Biochemist: What surface does the binder cover on this Streptococcus beta-galactosidase, or domain of it?

Target: MIVTQLQDVGHYRGLHPYLDQAIDFLLTQDMSSLGSGQYLINEDKVFCFVQENQLNQELDERFEYHERYADIHLLLAGQELVRYGQIVEEVVQDYDETNDIGFVRCHLTTPIHLTEGSLAIFLPNEPHQPNLYDQAGESVRKCVVKVLMY

Starting minibinder: GISEEELERIREVIVEVLRENPDARMLELQRLINERLRERGIENVEVFLQFQAGSPDFRAQVKSGDFEKEYEIDGDELYPLPNR

The predicted pose of the binder on its target:
């Protein structure tokens, strides 16, 4: 898991070719000018969503994970809490290969506070719980990039 | 905009494609939805699917010119989301 600022994300090039494409897109695109919607960077290998999301004010103890894609969560406006799950306690929902998603409960977690221009990268098999209220506003504008790793 | 009757036809196409293709991935489902809309003469409309954090369900966005409506997909049902 990586937590950094948009202007510094280039430091993490070299981990995977498709991650490099996502990083290069984020560094060269004027992200503030993009409307809500889907953007294909490299077909189904690298793509993103620009979204407005209502933040969850009640904790769901489930952490999502992926087996094929990495996530990049970039905040464009507002403030969001994301939790990183360090230790898996139990499987809550088995992995769904079609949608590349599974759910686990975690007993050791790390809070990540994202504000405008902050981002977090979750690699395959790194549990995370995004879209949490962080005592600022009830909604955020964000970009979620999906990066095929496996 | 889009009439309620036309919006119901679009919703029906979305539900049909999802039901018919339980093993298709999101971007494939999206292509199939838009292809079927065109086949049925619904031509100035595009549908985009999105993953929804914390949920295995999709969000569907229906766009036509300046009109935009979002739905949360829960099984075979669509729930409208307020515009933002």

Structural biologist: It covers strands bearing the target's Q38, F47, F49 and Q51, and neighbouring loops. Every structure and outcome here is a computed prediction of binding, not a measurement.

Biochemist: What do the binder mutations A24D in a loop, L27M in helix 2 and L49F in strand 1 do together?

Structural biologist: The design ranks far worse than the start and cannot be placed reliably. Originally L27 packs against target L40, D44 and F47, and L49 makes a backbone hydrogen bond to target Q38. No single mutation can be blamed.

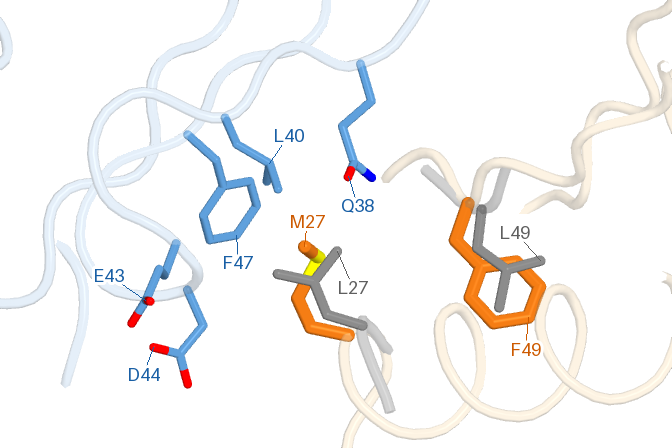
L27M and L49F near target Q38, L40 and F47, with old side chains gray, new ones orange and target residues blue. The close-ups each come from a single predicted structure, whose polar contacts are dashed; only those that persist from model to model count as bonds in the text.

Biochemist: And L49V alone?

Structural biologist: It is far less likely to bind, by the model, with no dependable pose. Valine could make the same backbone bond, so the contacts don't explain this.

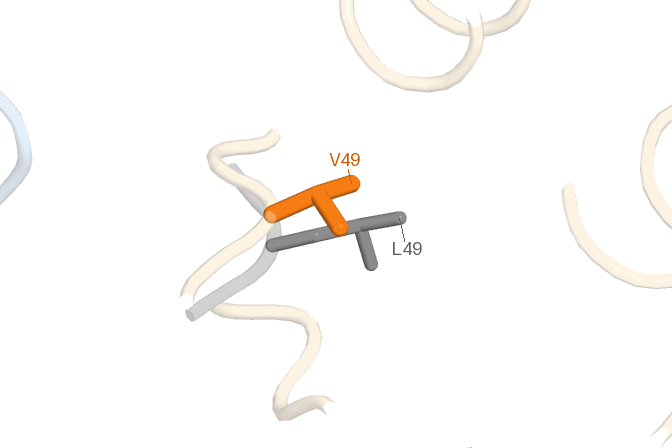
L49V, with no target residue close enough to draw.

Biochemist: What about F51K, in strand 1?

Structural biologist: The modelled interaction gets far weaker, and the pose is uncertain. The original ring lies against target F47, F49 and K146, a partly aromatic patch, already bearing a lysine, that probably disfavors another positive charge.

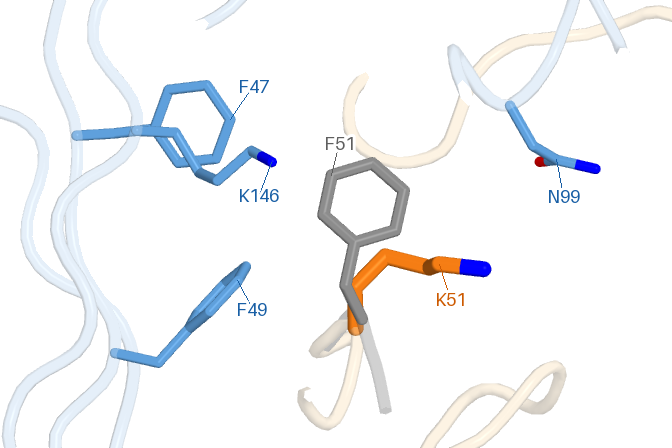
F51K beside target F47, F49 and K146.

Biochemist: Take Q50S in strand 1, with P22I and A53H in loops.

Structural biologist: They are predicted to impair binding greatly, leaving no clear placement. Q50 normally hydrogen-bonds to target Q51, and A53 rests on target P130. Serine may be too short or histidine too bulky, but the effects are inseparable.

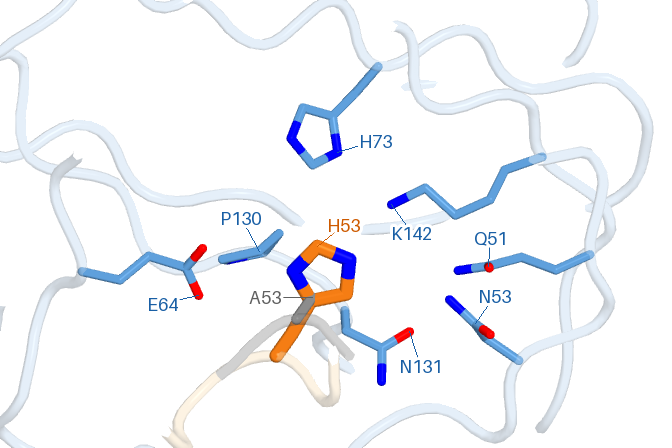
A53H near target N53, P130 and N131.

Biochemist: How about L27I with A53Y?

Structural biologist: This ranks far worse, without a trustworthy pose. Isoleucine's branching might disturb packing on target F47, or tyrosine might crowd target P130.

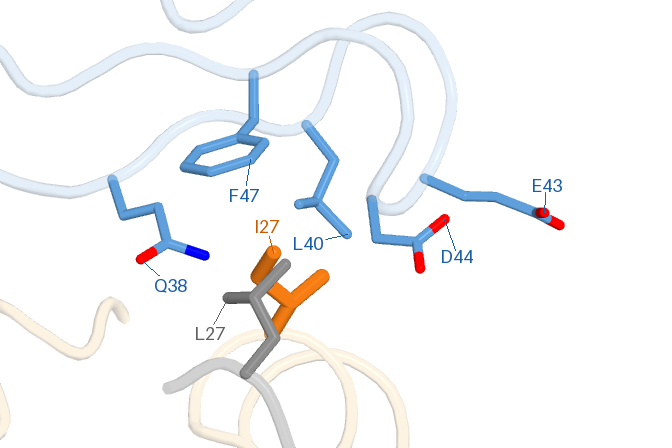
L27I near target L40, D44 and F47.

Biochemist: And F51W?

Structural biologist: The modelled interaction gets weaker. Tryptophan keeps target F49 and K146 and reaches N99, but loses F47 and the backbone bond to target Q51. The larger ring may displace the strand. The start remains the running best.

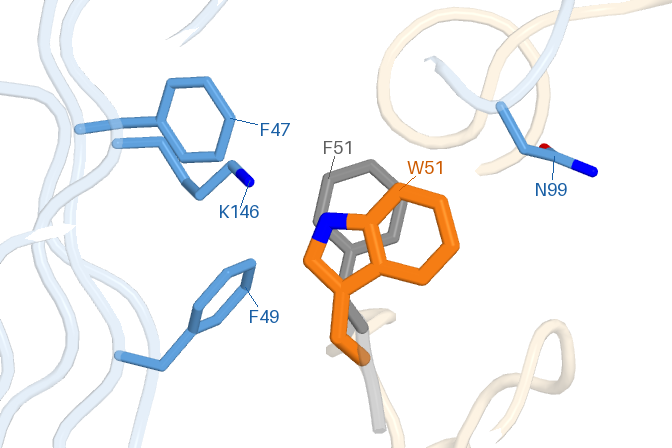
F51W among target F47, F49, N99 and K146.

Biochemist: What does A53P do?

Structural biologist: It is predicted to improve binding and becomes the running best. Packing shifts from target P130 to N131. Proline restricts the backbone, perhaps holding the loop in a suitable shape.

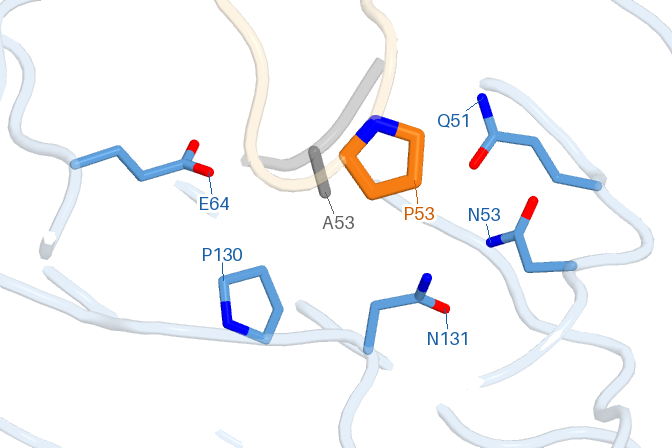
A53P near target P130 and N131.

Biochemist: On that background, Q50E?

Structural biologist: It ranks worse. Glutamate still lies against target F49 but loses the hydrogen bond to target Q51. A neutral amide, able to donate as well as accept hydrogen bonds, seems to suit this spot better than a charge.

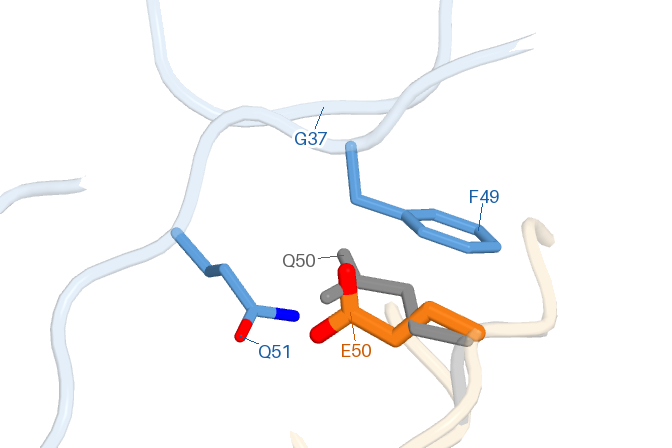
Q50E beside target F49 and Q51.

Biochemist: Consider L27Y, G54A in the loop and F58V in strand 2.

Structural biologist: That design is much less likely to bind, by the model, and its position is unresolved. In the running best, G54's backbone bonds to target R62 and E64, and F58 contacts target N99. Alanine could strain the loop, or tyrosine could overfill leucine's site.

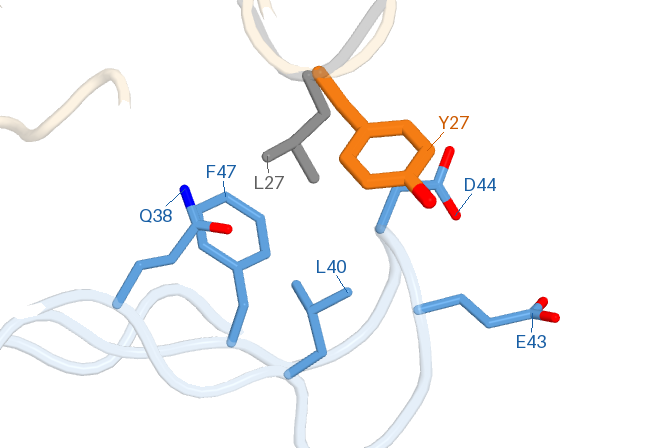
L27Y laid onto the earlier design's pose, near target L40, D44 and F47.

Biochemist: And F48L, in strand 1?

Structural biologist: The ranking is about level. Both side chains pack against target Q38, so a ring appears dispensable there. The running best keeps F48.

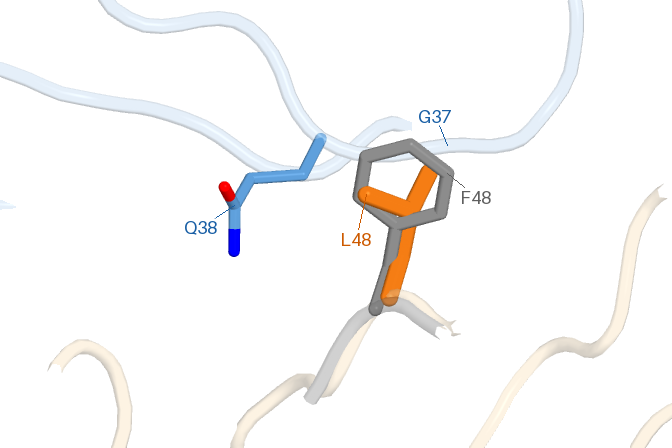
F48L beside target G37 and Q38.

Biochemist: What about Q30T in helix 2 with E70Y in strand 3?

Structural biologist: The modelled interaction gets stronger, and both are carried forward. Threonine gives up glutamine's hydrogen bond to target Q38. Tyrosine bonds to the backbone of target E52, where glutamate had no steady contact and may have been repelled. Binder F51 now packs on target N99 and I101, while binder M26 and F51 leave target F47 and L49 loses its backbone bond. Neither mutation can take sole credit.

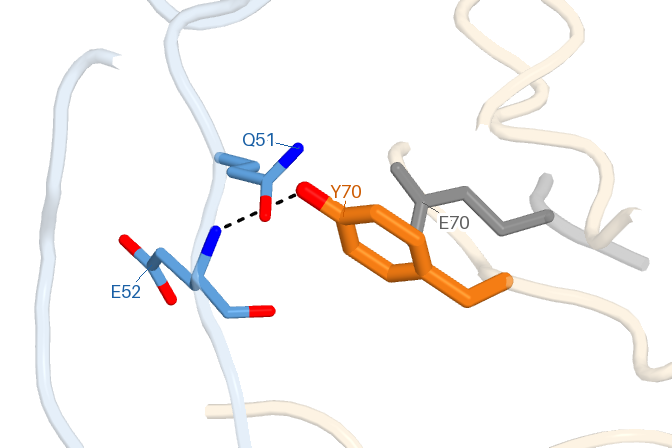
E70Y near target Q51 and E52.

Biochemist: Suppose Q50E comes with F51H.

Structural biologist: The pair is predicted to impair binding. Both residues keep their partners, this time including the bond to target Q51, though binder F58 and K63 lose packing on target N99 and S36. The added polarity may be the cost.

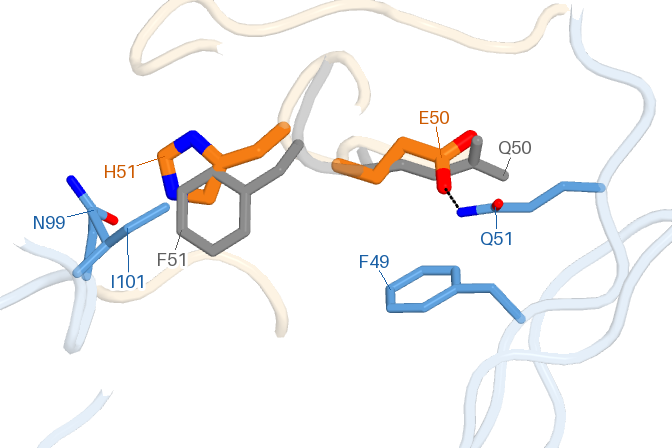
Q50E and F51H near target F49, Q51, N99 and I101.

Biochemist: And Q61L, in strand 2?

Structural biologist: It ranks better and joins the running best. Glutamine only grazes the target, whereas leucine packs against target S36, taking over from binder K63. A nonpolar side chain probably fits there without needing hydrogen-bond partners.

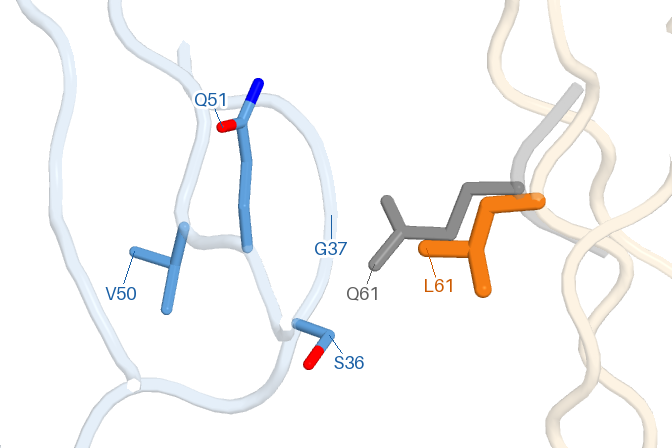
Q61L near target S36, G37 and V50.

Biochemist: What happens with F51M, L61E and the loop mutation P56A?

Structural biologist: The modelled interaction gets much weaker. F51's packing on target N99 and I101, and P56's on target Q93 and F103, fade to glancing contacts. Glutamate gains hydrogen bonds to target S36 and G37, but these apparently cannot offset the lost packing, and burying its charge may itself be costly.

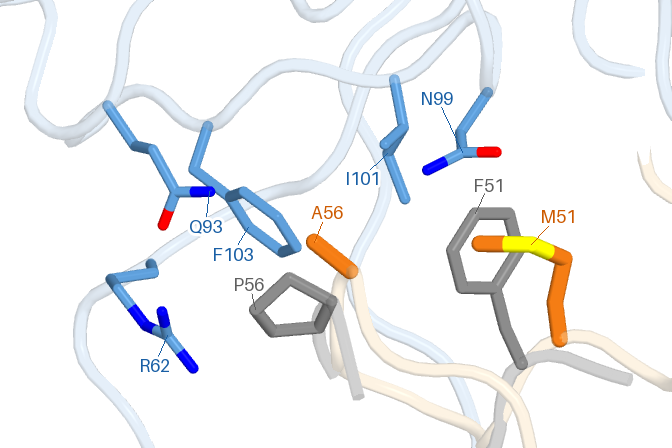
P56A and F51M near target Q93, N99, I101 and F103.

Biochemist: How do L27I, Q50F and P56S fare?

Structural biologist: By the model, this design is less likely to bind. Isoleucine keeps target L40 and F47 but loses Q38 and D44. Serine trades proline's packing for a hydrogen bond to target Q93, and binder F51 leaves target I101. The new phenylalanine touches more of the target and binder R25 gains a salt bridge to target D44, yet these seem insufficient.

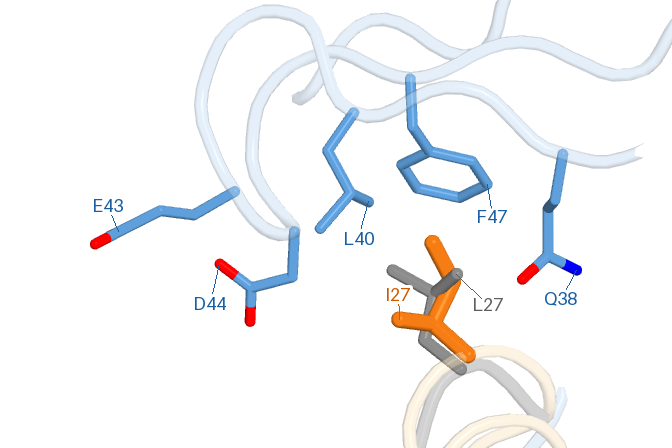
L27I near target Q38, L40, D44 and F47.

Biochemist: And D23K, in a loop, with F51H?

Structural biologist: It ranks worse. Position 23 merely brushes target T98 either way, while histidine keeps target I101 but loses N99. That makes the more polar ring the likelier cause, though it isn't isolated.

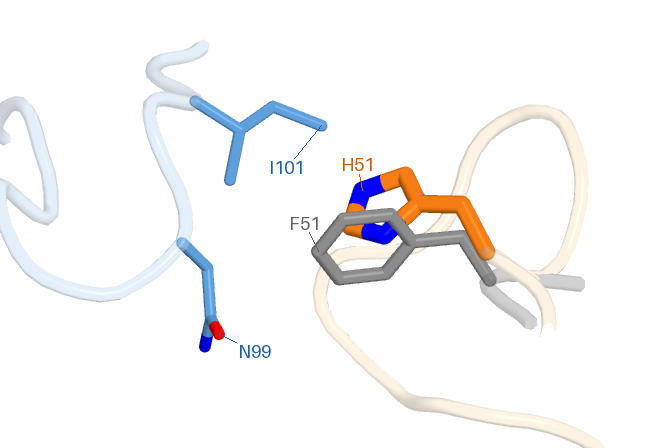
F51H beside target N99 and I101.

Biochemist: What about D23K with F58I and, near the binder's C-terminus, N83S?

Structural biologist: Together they are predicted to improve binding, and all are kept. Positions 23 and 83 hardly reach target T98 and Q54, before or after, and isoleucine loses F58's contact with target N99. Binder G54 regains its backbone bond to target E64, while L27 leaves target L40. These contacts don't clearly explain the gain.

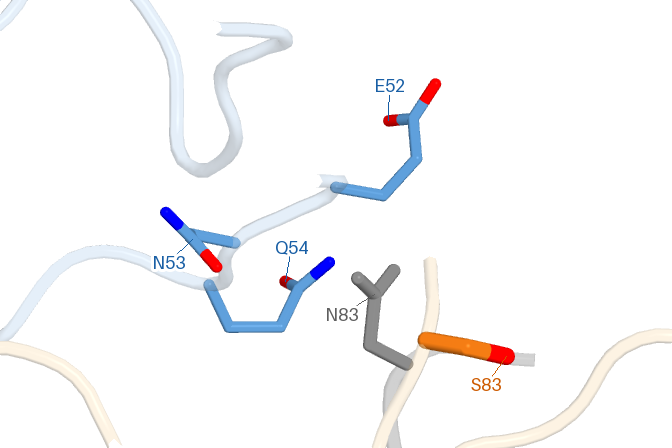
N83S near target E52, N53 and Q54.

Biochemist: Which design is best overall?

Structural biologist: That one, carrying D23K, Q30T, A53P, F58I, Q61L, E70Y and N83S. It ranks far better than the start, with a confidently predicted interface.

Final design: GISEEELERIREVIVEVLRENPKARMLELTRLINERLRERGIENVEVFLQFQPGSPDIRALVKSGDFEKYYEIDGDELYPLPSR

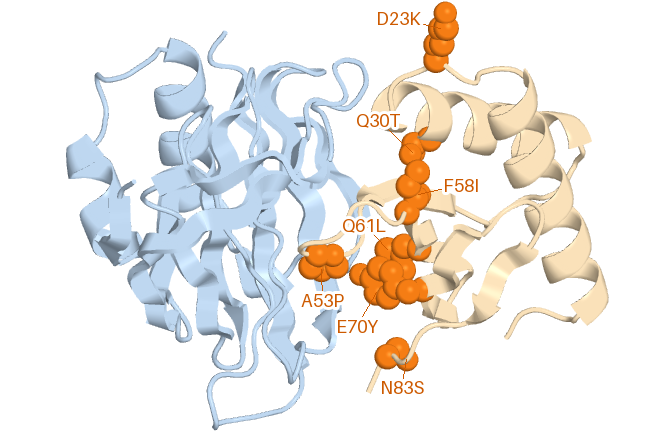
The final complex, target pale blue and binder pale orange, with side chains that differ from the start as orange spheres.

Biochemist: So what does this target want from a binder?

Structural biologist: The predictions favor phenylalanine at binder position 51, finally against target N99 and I101, neutral glutamine at 50 for target F49 and Q51, proline at 53 by target N131, and leucine at 61 on target S36. Leucine at 49 matters for unclear reasons, while 48 accepts phenylalanine or leucine against target Q38.

With evidence only from combined mutations, they also favor leucine at 27 on target F47, glycine at 54 bonding to target E64, proline at 56 on target F103, and tyrosine at 70 reaching target E52. They disfavor lysine or tryptophan at 51, glutamate at 50, valine at 49 and, more tentatively, large rings at 53 or trading nonpolar packing for extra hydrogen bonds.